# Exploring a nanobody interface with a bacterial sulfur carrier

The target is the bacterial molybdopterin synthase sulfur carrier subunit: MKVTFRAFADLREIIGAREKDLSLPEGETVGGLLKGLCEAHSGLERKIFDAPGRIKPFIIVLKNGRSINSLQNLDTVIDEGDVIALFPPIAGG

The starting binder is a nanobody (VHH) of 125 residues: EVQLVESGGGVVQPGGSLRLSCAASGFTIGDDIMYWYRQAAGIERELIAYILPDDTIEYVDSVKGRFTISRDNSENTMYLQMNSLRAEDTGLYYCARLNILRALNGEDDDEFYHWGQGTLVTVSS

The predicted pose of the binder on its target:
Amino acid sequence: MKVTFRAFADLREIIGAREKDLSLPEGETVGGLLKGLCEAHSGLERKIFDAPGRIKPFIIVLKNGRSINSLQNLDTVIDEGDVIALFPPIAGG
Amino acid sequence: EVQLVESGGGVVQPGGSLRLSCAASGFTIGDDIMYWYRQAAGIERELIAYILPDDTIEYVDSVKGRFTISRDNSENTMYLQMNSLRAEDTGLYYCARLNILRALNGEDDDEFYHWGQGTLVTVSS
């Protein structure tokens, strides 16, 4: 299935792009997407996780504009055409 | 025009309380990510709290249990209730906004973040 991932602020530099078009297995979750990105991009895991399976408090993850905290967190299932956005804390503009 | 205007700062003794306000105009405060930051002299701004449209709230550990973020959509205003203030809380406090719809539409536009001018909080005896 086709999914758009968007990175902002200093995460863009680690990923090397503002967005990535991803082909994911059917039934993939937000947690699985993030794990795959961390395996592909050195330094990303340290920026977004403070423990295995635990996103840092100030990392905001949206599925189509909706926080995963109001969904199923990392177990949130991704659907065809979804936009997953990741926002780190922003220092000074 | 988007504006954010902070108020409520002042001088307070350690252990005291202040309530900061962030009055927004040019957008609906409940539709976007809203942040509180602070900046002590000689240091970069520090994110201290945020609130999402779904009322998800997070705080930095140093203010948890002492600070409370809230939002009044009818007044288009966000608040920061600051209790048990300490000297290290001294600084310039800013609110900030991220336009979710603009960010999600893939716009490469410097204007989807907006900042206020700040309100000064001084904690000293």

The site combines a hydrophobic face, formed by target Phe8, Phe58, Ile60 and Phe87, with the target's C-terminal tail around Ile90. Target Asn69 and Ser70 offer a polar edge to the binder's CDR2 loop, while target Arg12 and Arg18 present positive charge to CDR3.

All structures and binding outcomes here are computed, not measured. Numbering is sequential along each chain and follows no antibody scheme. Residues belong to the binder unless identified as the target's.

## 1. G106F

Is the G106F variant a stronger binder than the starting design?

Prediction: No, it binds about as well. In CDR3, Gly106 makes a backbone hydrogen bond to target Arg18. Phe106 loses that bond and only grazes target Arg6 and Arg18, but the backbones of Ala103 and Glu107 gain bonds to those two arginines, which may compensate. The swap is not kept.

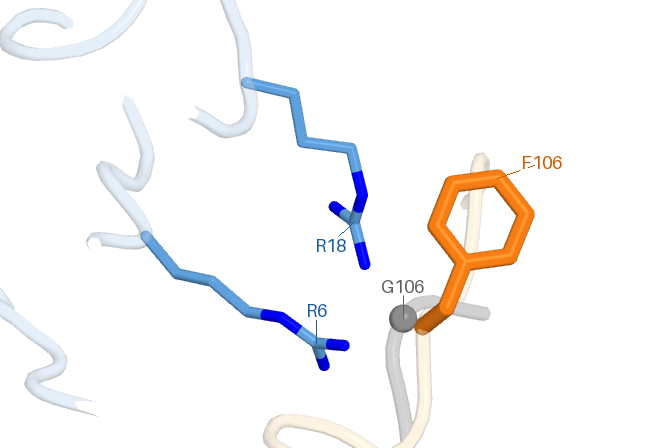
G106F is shown near target Arg6 and Arg18, with the old side chain in gray, the new one in orange and target residues in blue. Only one of the repeated predictions is pictured each time, with dashes for its possible hydrogen bonds; a bond that most other predictions lack is treated as absent in the text.

## 2. D108A

What happens to binding when the binder carries D108A?

Prediction: Binding probably stays level. Asp108 in CDR3 forms salt bridges with target Arg12 and Arg18, whereas alanine just brushes the latter, which gains a bond from the Glu107 backbone. The bridges may add little overall, since pairing charges costs them hydration. The starting design stays.

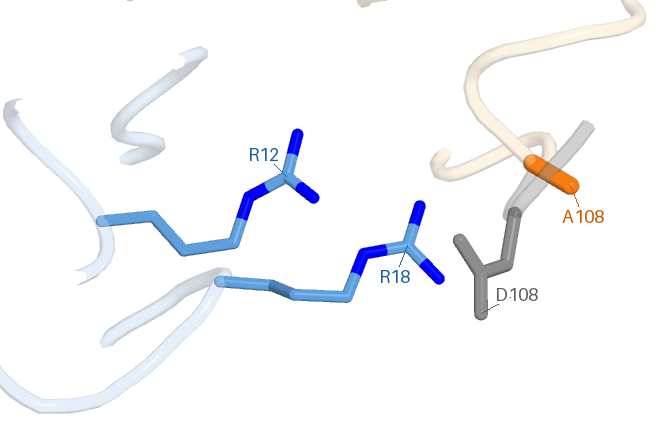
D108A is shown with target Arg12 and Arg18.

## 3. Y50F and F112R

How should the variant with Y50F and F112R rank against the best design so far?

Prediction: Below it. Tyr50 in CDR2 hydrogen-bonds to the backbone of target Pro57 and rests against target Phe58 and Ile60, while Phe112 in CDR3 meets target Phe8. The swaps remove a hydroxyl and replace an aromatic ring with a charge. The variant cannot be placed reliably on the target, so its contacts offer no explanation. Both swaps are dropped.

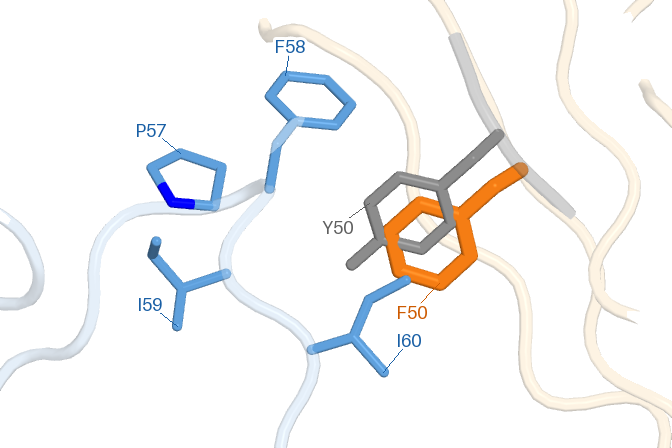
Y50F is shown with target Pro57, Phe58, Ile59 and Ile60.

## 4. T56I, E58Q and N105Y

Do T56I, E58Q and N105Y give better affinity than the best design so far has?

Prediction: Yes, better affinity. In CDR2, Ile56 keeps threonine's contact with target Asn69, and neutral Gln58 reaches target Phe58 as well as Pro57. In CDR3, Asn105 hardly meets target Arg6, whereas Tyr105 lies against target Val83. Leu104 also gains contact with target Asn64, and the Ala103 and Gly106 backbones bond to target Arg6.

More nonpolar contact and a better seated CDR3 may explain the gain, though no single swap can be credited. All three are carried forward.

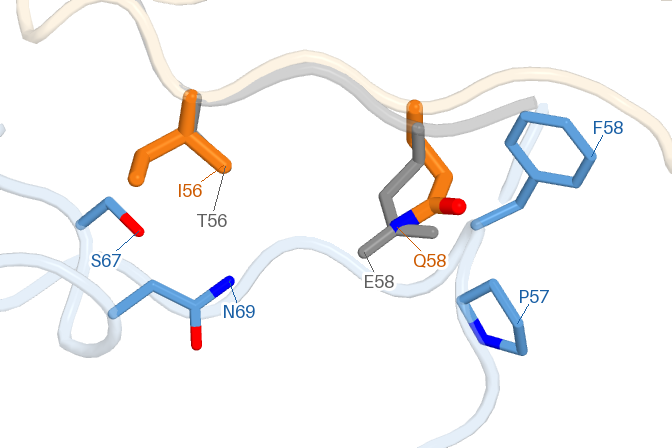
T56I and E58Q are shown with target Pro57, Phe58, Ser67 and Asn69.

## 5. D54E and L101R

What verdict describes the binding consequence of adding D54E and L101R?

Prediction: Improvement. Asp54 in CDR2 hydrogen-bonds to target Ser70. The longer Glu54 still touches that serine but bonds to the backbone of target Ser67. Position 101 in CDR3 has no lasting target contact as either leucine or arginine. Glutamate's reach is a plausible cause, although an indirect effect of Arg101 remains possible. Both swaps are kept.

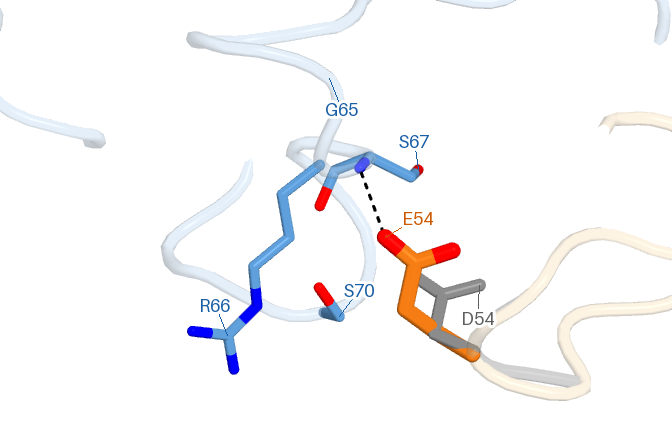
D54E is shown with target Gly65, Arg66, Ser67 and Ser70.

## 6. I56T, G106S and F112Y

Is the variant with I56T, G106S and F112Y predicted to bind more strongly?

Prediction: No, it appears to bind more weakly. Ile56 now touches target Asn69 and Ser70, while threonine reaches only the asparagine. Ser106 retains glycine's backbone bond to target Arg6 but loses the one to target Arg18. Tyr112 stays on target Phe8 and bonds to target Arg18, and Asp109 gains salt bridges with target Arg12 and Arg18. These new polar contacts apparently fail to offset the losses, and the swaps are discarded.

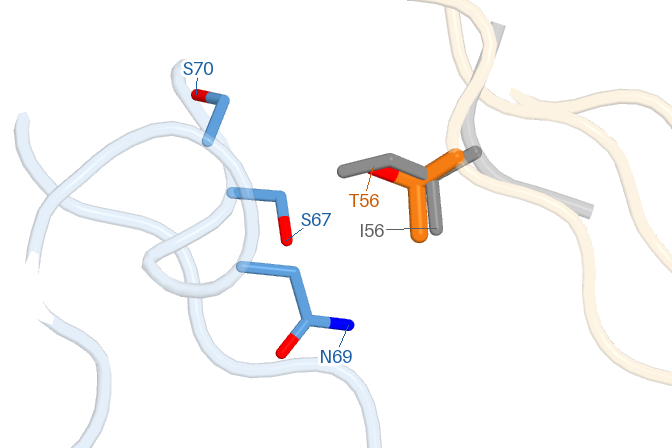
I56T is shown with target Ser67, Asn69 and Ser70.

## 7. I56R and G106L

Is the variant with I56R and G106L a stronger binder?

Prediction: No, it is a much weaker one. Arg56 touches target Asn69 but gives up target Ser70. Leu106 loses glycine's backbone bonds to target Arg6 and Arg18, although Asp108 gains a salt bridge to target Arg6. Both replacements of Ile56 accompany a decline, suggesting that a compact nonpolar side chain suits this spot, but both come with a change at 106. Neither swap is kept.

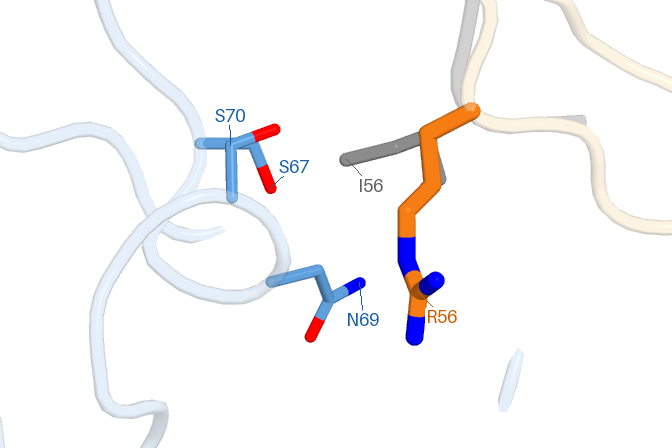
I56R is shown with target Ser67, Asn69 and Ser70.

## 8. Y50H

What happens to binding when the binder carries Y50H?

Prediction: Binding probably improves. His50 sits against target Phe58 and Ile60 as tyrosine does, but lacks its hydrogen bond to the backbone of target Pro57. That bond therefore seems dispensable. The smaller ring may fit more comfortably, though no new contact explains the gain. Y50H joins the best design so far.

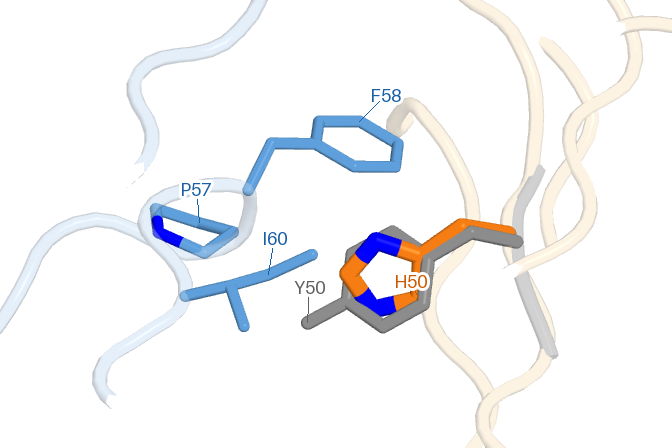
Y50H is shown with target Pro57, Phe58 and Ile60.

## 9. Y35F

How should the Y35F variant rank against the best design so far?

Prediction: Level with it. Either ring at this CDR1 position leans on target Ile60, so the hydroxyl seems to contribute little beside this nonpolar partner. Tyr35 stays.

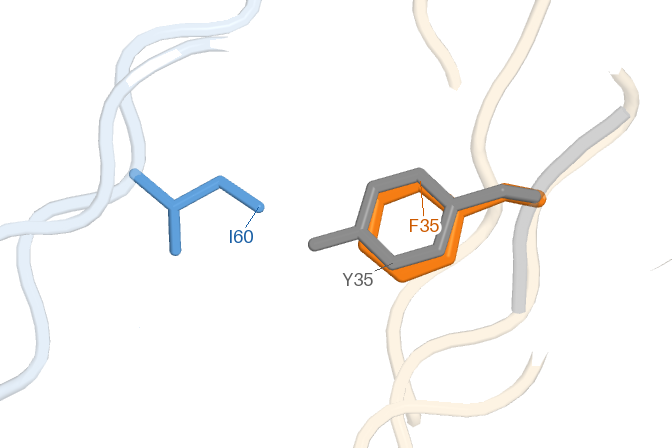
Y35F is shown with target Ile60.

## 10. G106Y

Does G106Y give better affinity than the best design so far has?

Prediction: No, about equal affinity. Tyr106 preserves glycine's backbone bond to target Arg6, an interaction that needs no particular side chain. Asp108 loses its salt bridge to target Arg12 and its packing against target Arg18, with little apparent cost. Gly106 stays.

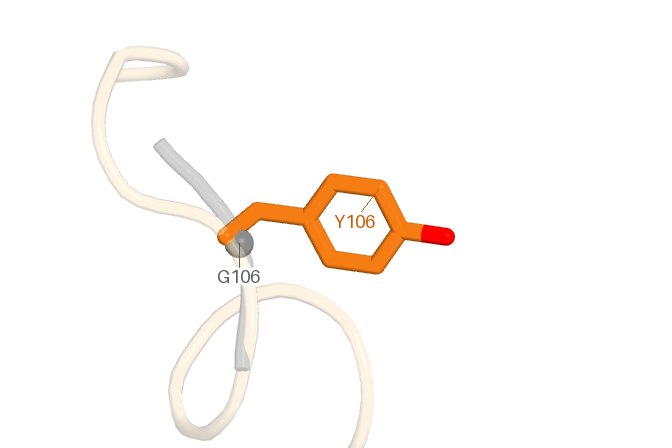
G106Y is shown alone, with no target residue close enough to be drawn.

## 11. G106S, E107P and F112Y

What is the binding consequence of G106S, E107P and F112Y?

Prediction: None. Ser106 and Pro107 only skim target Arg6 and Arg18, respectively, where the original residues make backbone bonds. Ala103 also loses its bond to target Arg6, while Tyr112 preserves the aromatic contact with target Phe8. The swaps are not kept.

Tolerance of G106S and F112Y here points toward I56T as the liability in variant 6, although the surrounding sequences differ.

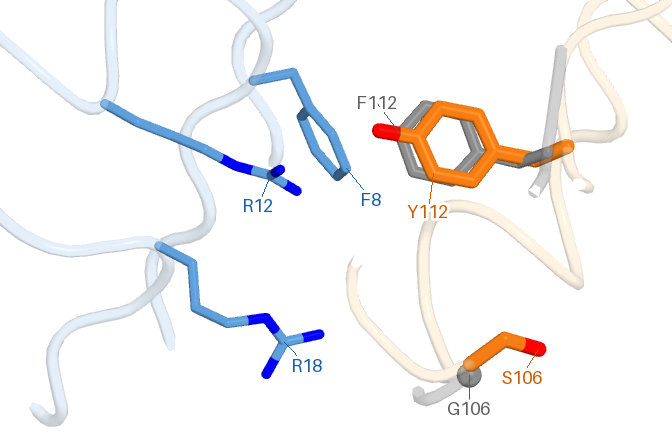
F112Y and G106S are shown with target Phe8, Arg12 and Arg18.

## 12. E54D, L104M and D108P

Is the variant with E54D, L104M and D108P predicted to bind more strongly?

Prediction: No, it appears comparable. Asp54 bonds to target Ser70 in place of the target Ser67 backbone. In CDR3, flexible Met104 keeps leucine's backbone bond to target Arg6 and its contacts with target Asn64, Val83 and Ala85, adding target Leu62 and Gly65. Pro108 touches target Arg18 but forfeits both salt bridges. The swaps may each be neutral or may cancel out, and none is kept.

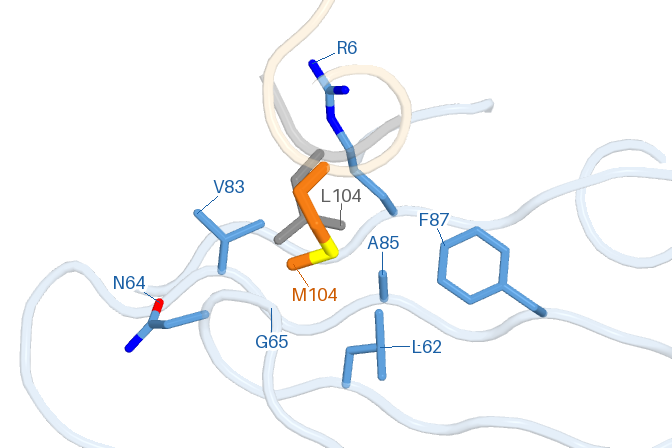
L104M is shown with target Arg6, Leu62, Asn64, Gly65, Val83, Ala85 and Phe87.

## 13. L104W

Is the L104W variant a stronger binder?

Prediction: No, it is far weaker. Trp104 reaches the same target residues as methionine, and Gln58 gains a bond to the backbone of target Phe58. However, Ile100 loses contact with target Leu62 and Gly65, and Ala103 loses its bond to target Arg6. The large, rigid ring probably crowds its CDR3 neighbors off the surface. Leu104 stays.

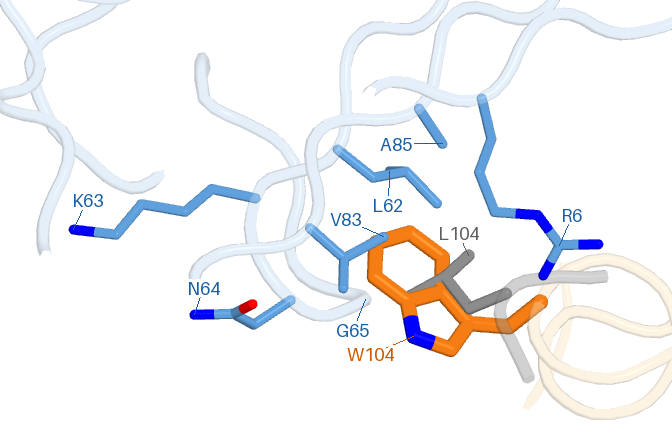
L104W is shown with target Arg6, Leu62, Lys63, Asn64, Gly65, Val83 and Ala85.

## 14. E54N, I100M and L104I

What happens to binding when the binder carries E54N, I100M and L104I?

Prediction: Binding probably deteriorates sharply. Asn54 lets go of target Ser67 and Ser70, and Met100 keeps target Gly65 but loses target Leu62. Ile104 trades all of leucine's contacts for target Gly65, perhaps because branching next to the backbone fits poorly here. Tyr105 also leaves target Val83. With losses in both CDR2 and CDR3, no single swap takes the blame, and all are dropped.

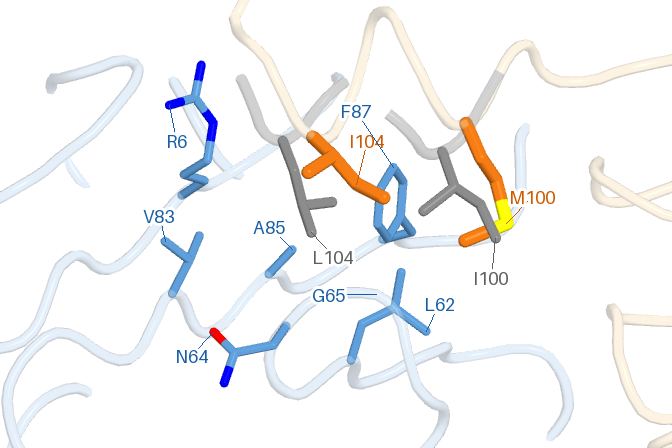
L104I and I100M are shown with target Arg6, Leu62, Asn64, Gly65, Val83, Ala85 and Phe87.

## 15. H50M and G106W

How should the variant with H50M and G106W rank against the best design so far?

Prediction: Below it. Met50 still meets target Phe58 and Ile60, and Trp106 retains the backbone bond to target Arg6. The losses lie elsewhere: Leu52, Ile100 and Tyr105 part from target Ile60, Leu62 and Val83, respectively. Other aromatic residues are tolerated at 106, so losing the ring at 50 may matter, but tryptophan's bulk could also shift CDR3. Neither swap is kept.

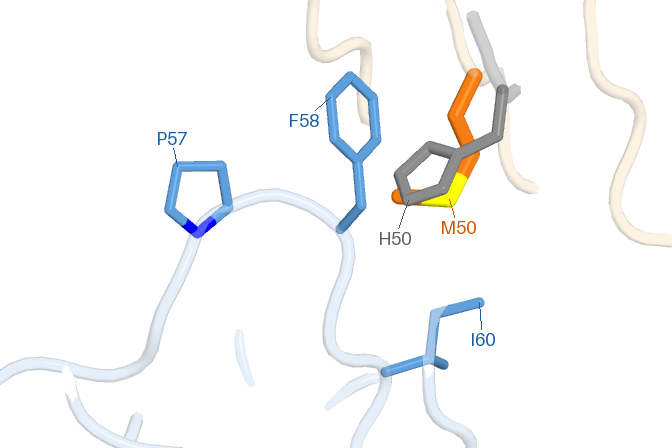
H50M is shown with target Pro57, Phe58 and Ile60.

## 16. L52P

Does L52P give better affinity than the best design so far has?

Prediction: No, far poorer affinity. Leu52 in CDR2 rests on target Ile60, whereas proline makes no stable contact. Gln58 bonds to the backbone of target Phe58 but stops packing against target Pro57, and Tyr105 leaves target Val83. Besides removing a hydrophobic contact, proline may distort the loop through its constrained backbone. Leu52 stays.

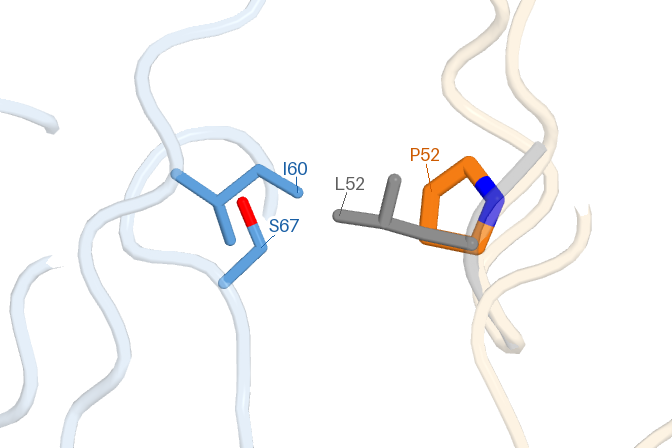
L52P is shown with target Ile60 and Ser67.

## Which design comes out best?

The best design carries Y50H, D54E, T56I, E58Q, L101R and N105Y. Its interface is modelled with confidence, and it is predicted to bind far better than the starting design.

Its sequence is: EVQLVESGGGVVQPGGSLRLSCAASGFTIGDDIMYWYRQAAGIERELIAHILPEDIIQYVDSVKGRFTISRDNSENTMYLQMNSLRAEDTGLYYCARLNIRRALYGEDDDEFYHWGQGTLVTVSS

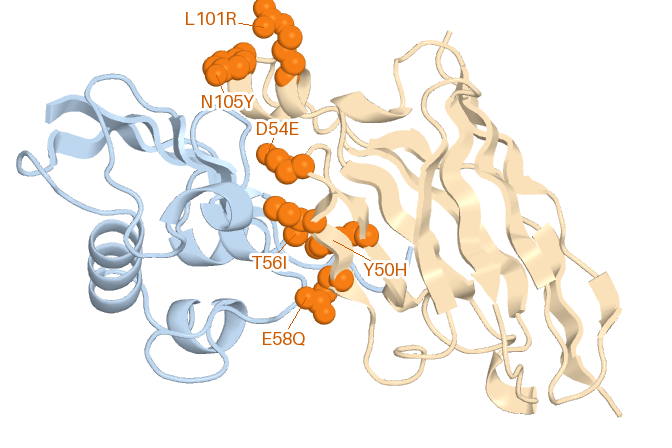
The final complex is shown with the target in pale blue, the binder in pale orange and the side chains that differ from the start as orange spheres.

## What does this target want from a binder?

The predictions favor close coverage of the hydrophobic face. Ile33, Tyr35, His50 and Leu52 gather around target Ile60, with histidine preferred to tyrosine at 50 and phenylalanine acceptable at 35. Leu98, Ala103 and an aromatic ring at 112 cover target Phe87 and Phe8. Tyr37, Arg45, Leu47 and Tyr113 hold the target's tail, though no swap tests them.

At the polar edge, the favored combination is Glu54, Ile56 and Gln58. In CDR3, it is Ile100, leucine or perhaps methionine at 104, and Tyr105, together covering target Leu62, Val83 and Ala85. Most of these preferences rest on swaps made in groups.

The predictions argue most clearly against proline at 52 and tryptophan at 104. Less certainly, they disfavor threonine or arginine at 56 and the combination of Asn54, Met100 and Ile104. Aromatic rings at 106 bring no predicted gain, and the salt bridges at 108 appear expendable, so well-fitted packing seems more valuable here than extra pairing with the target's arginines.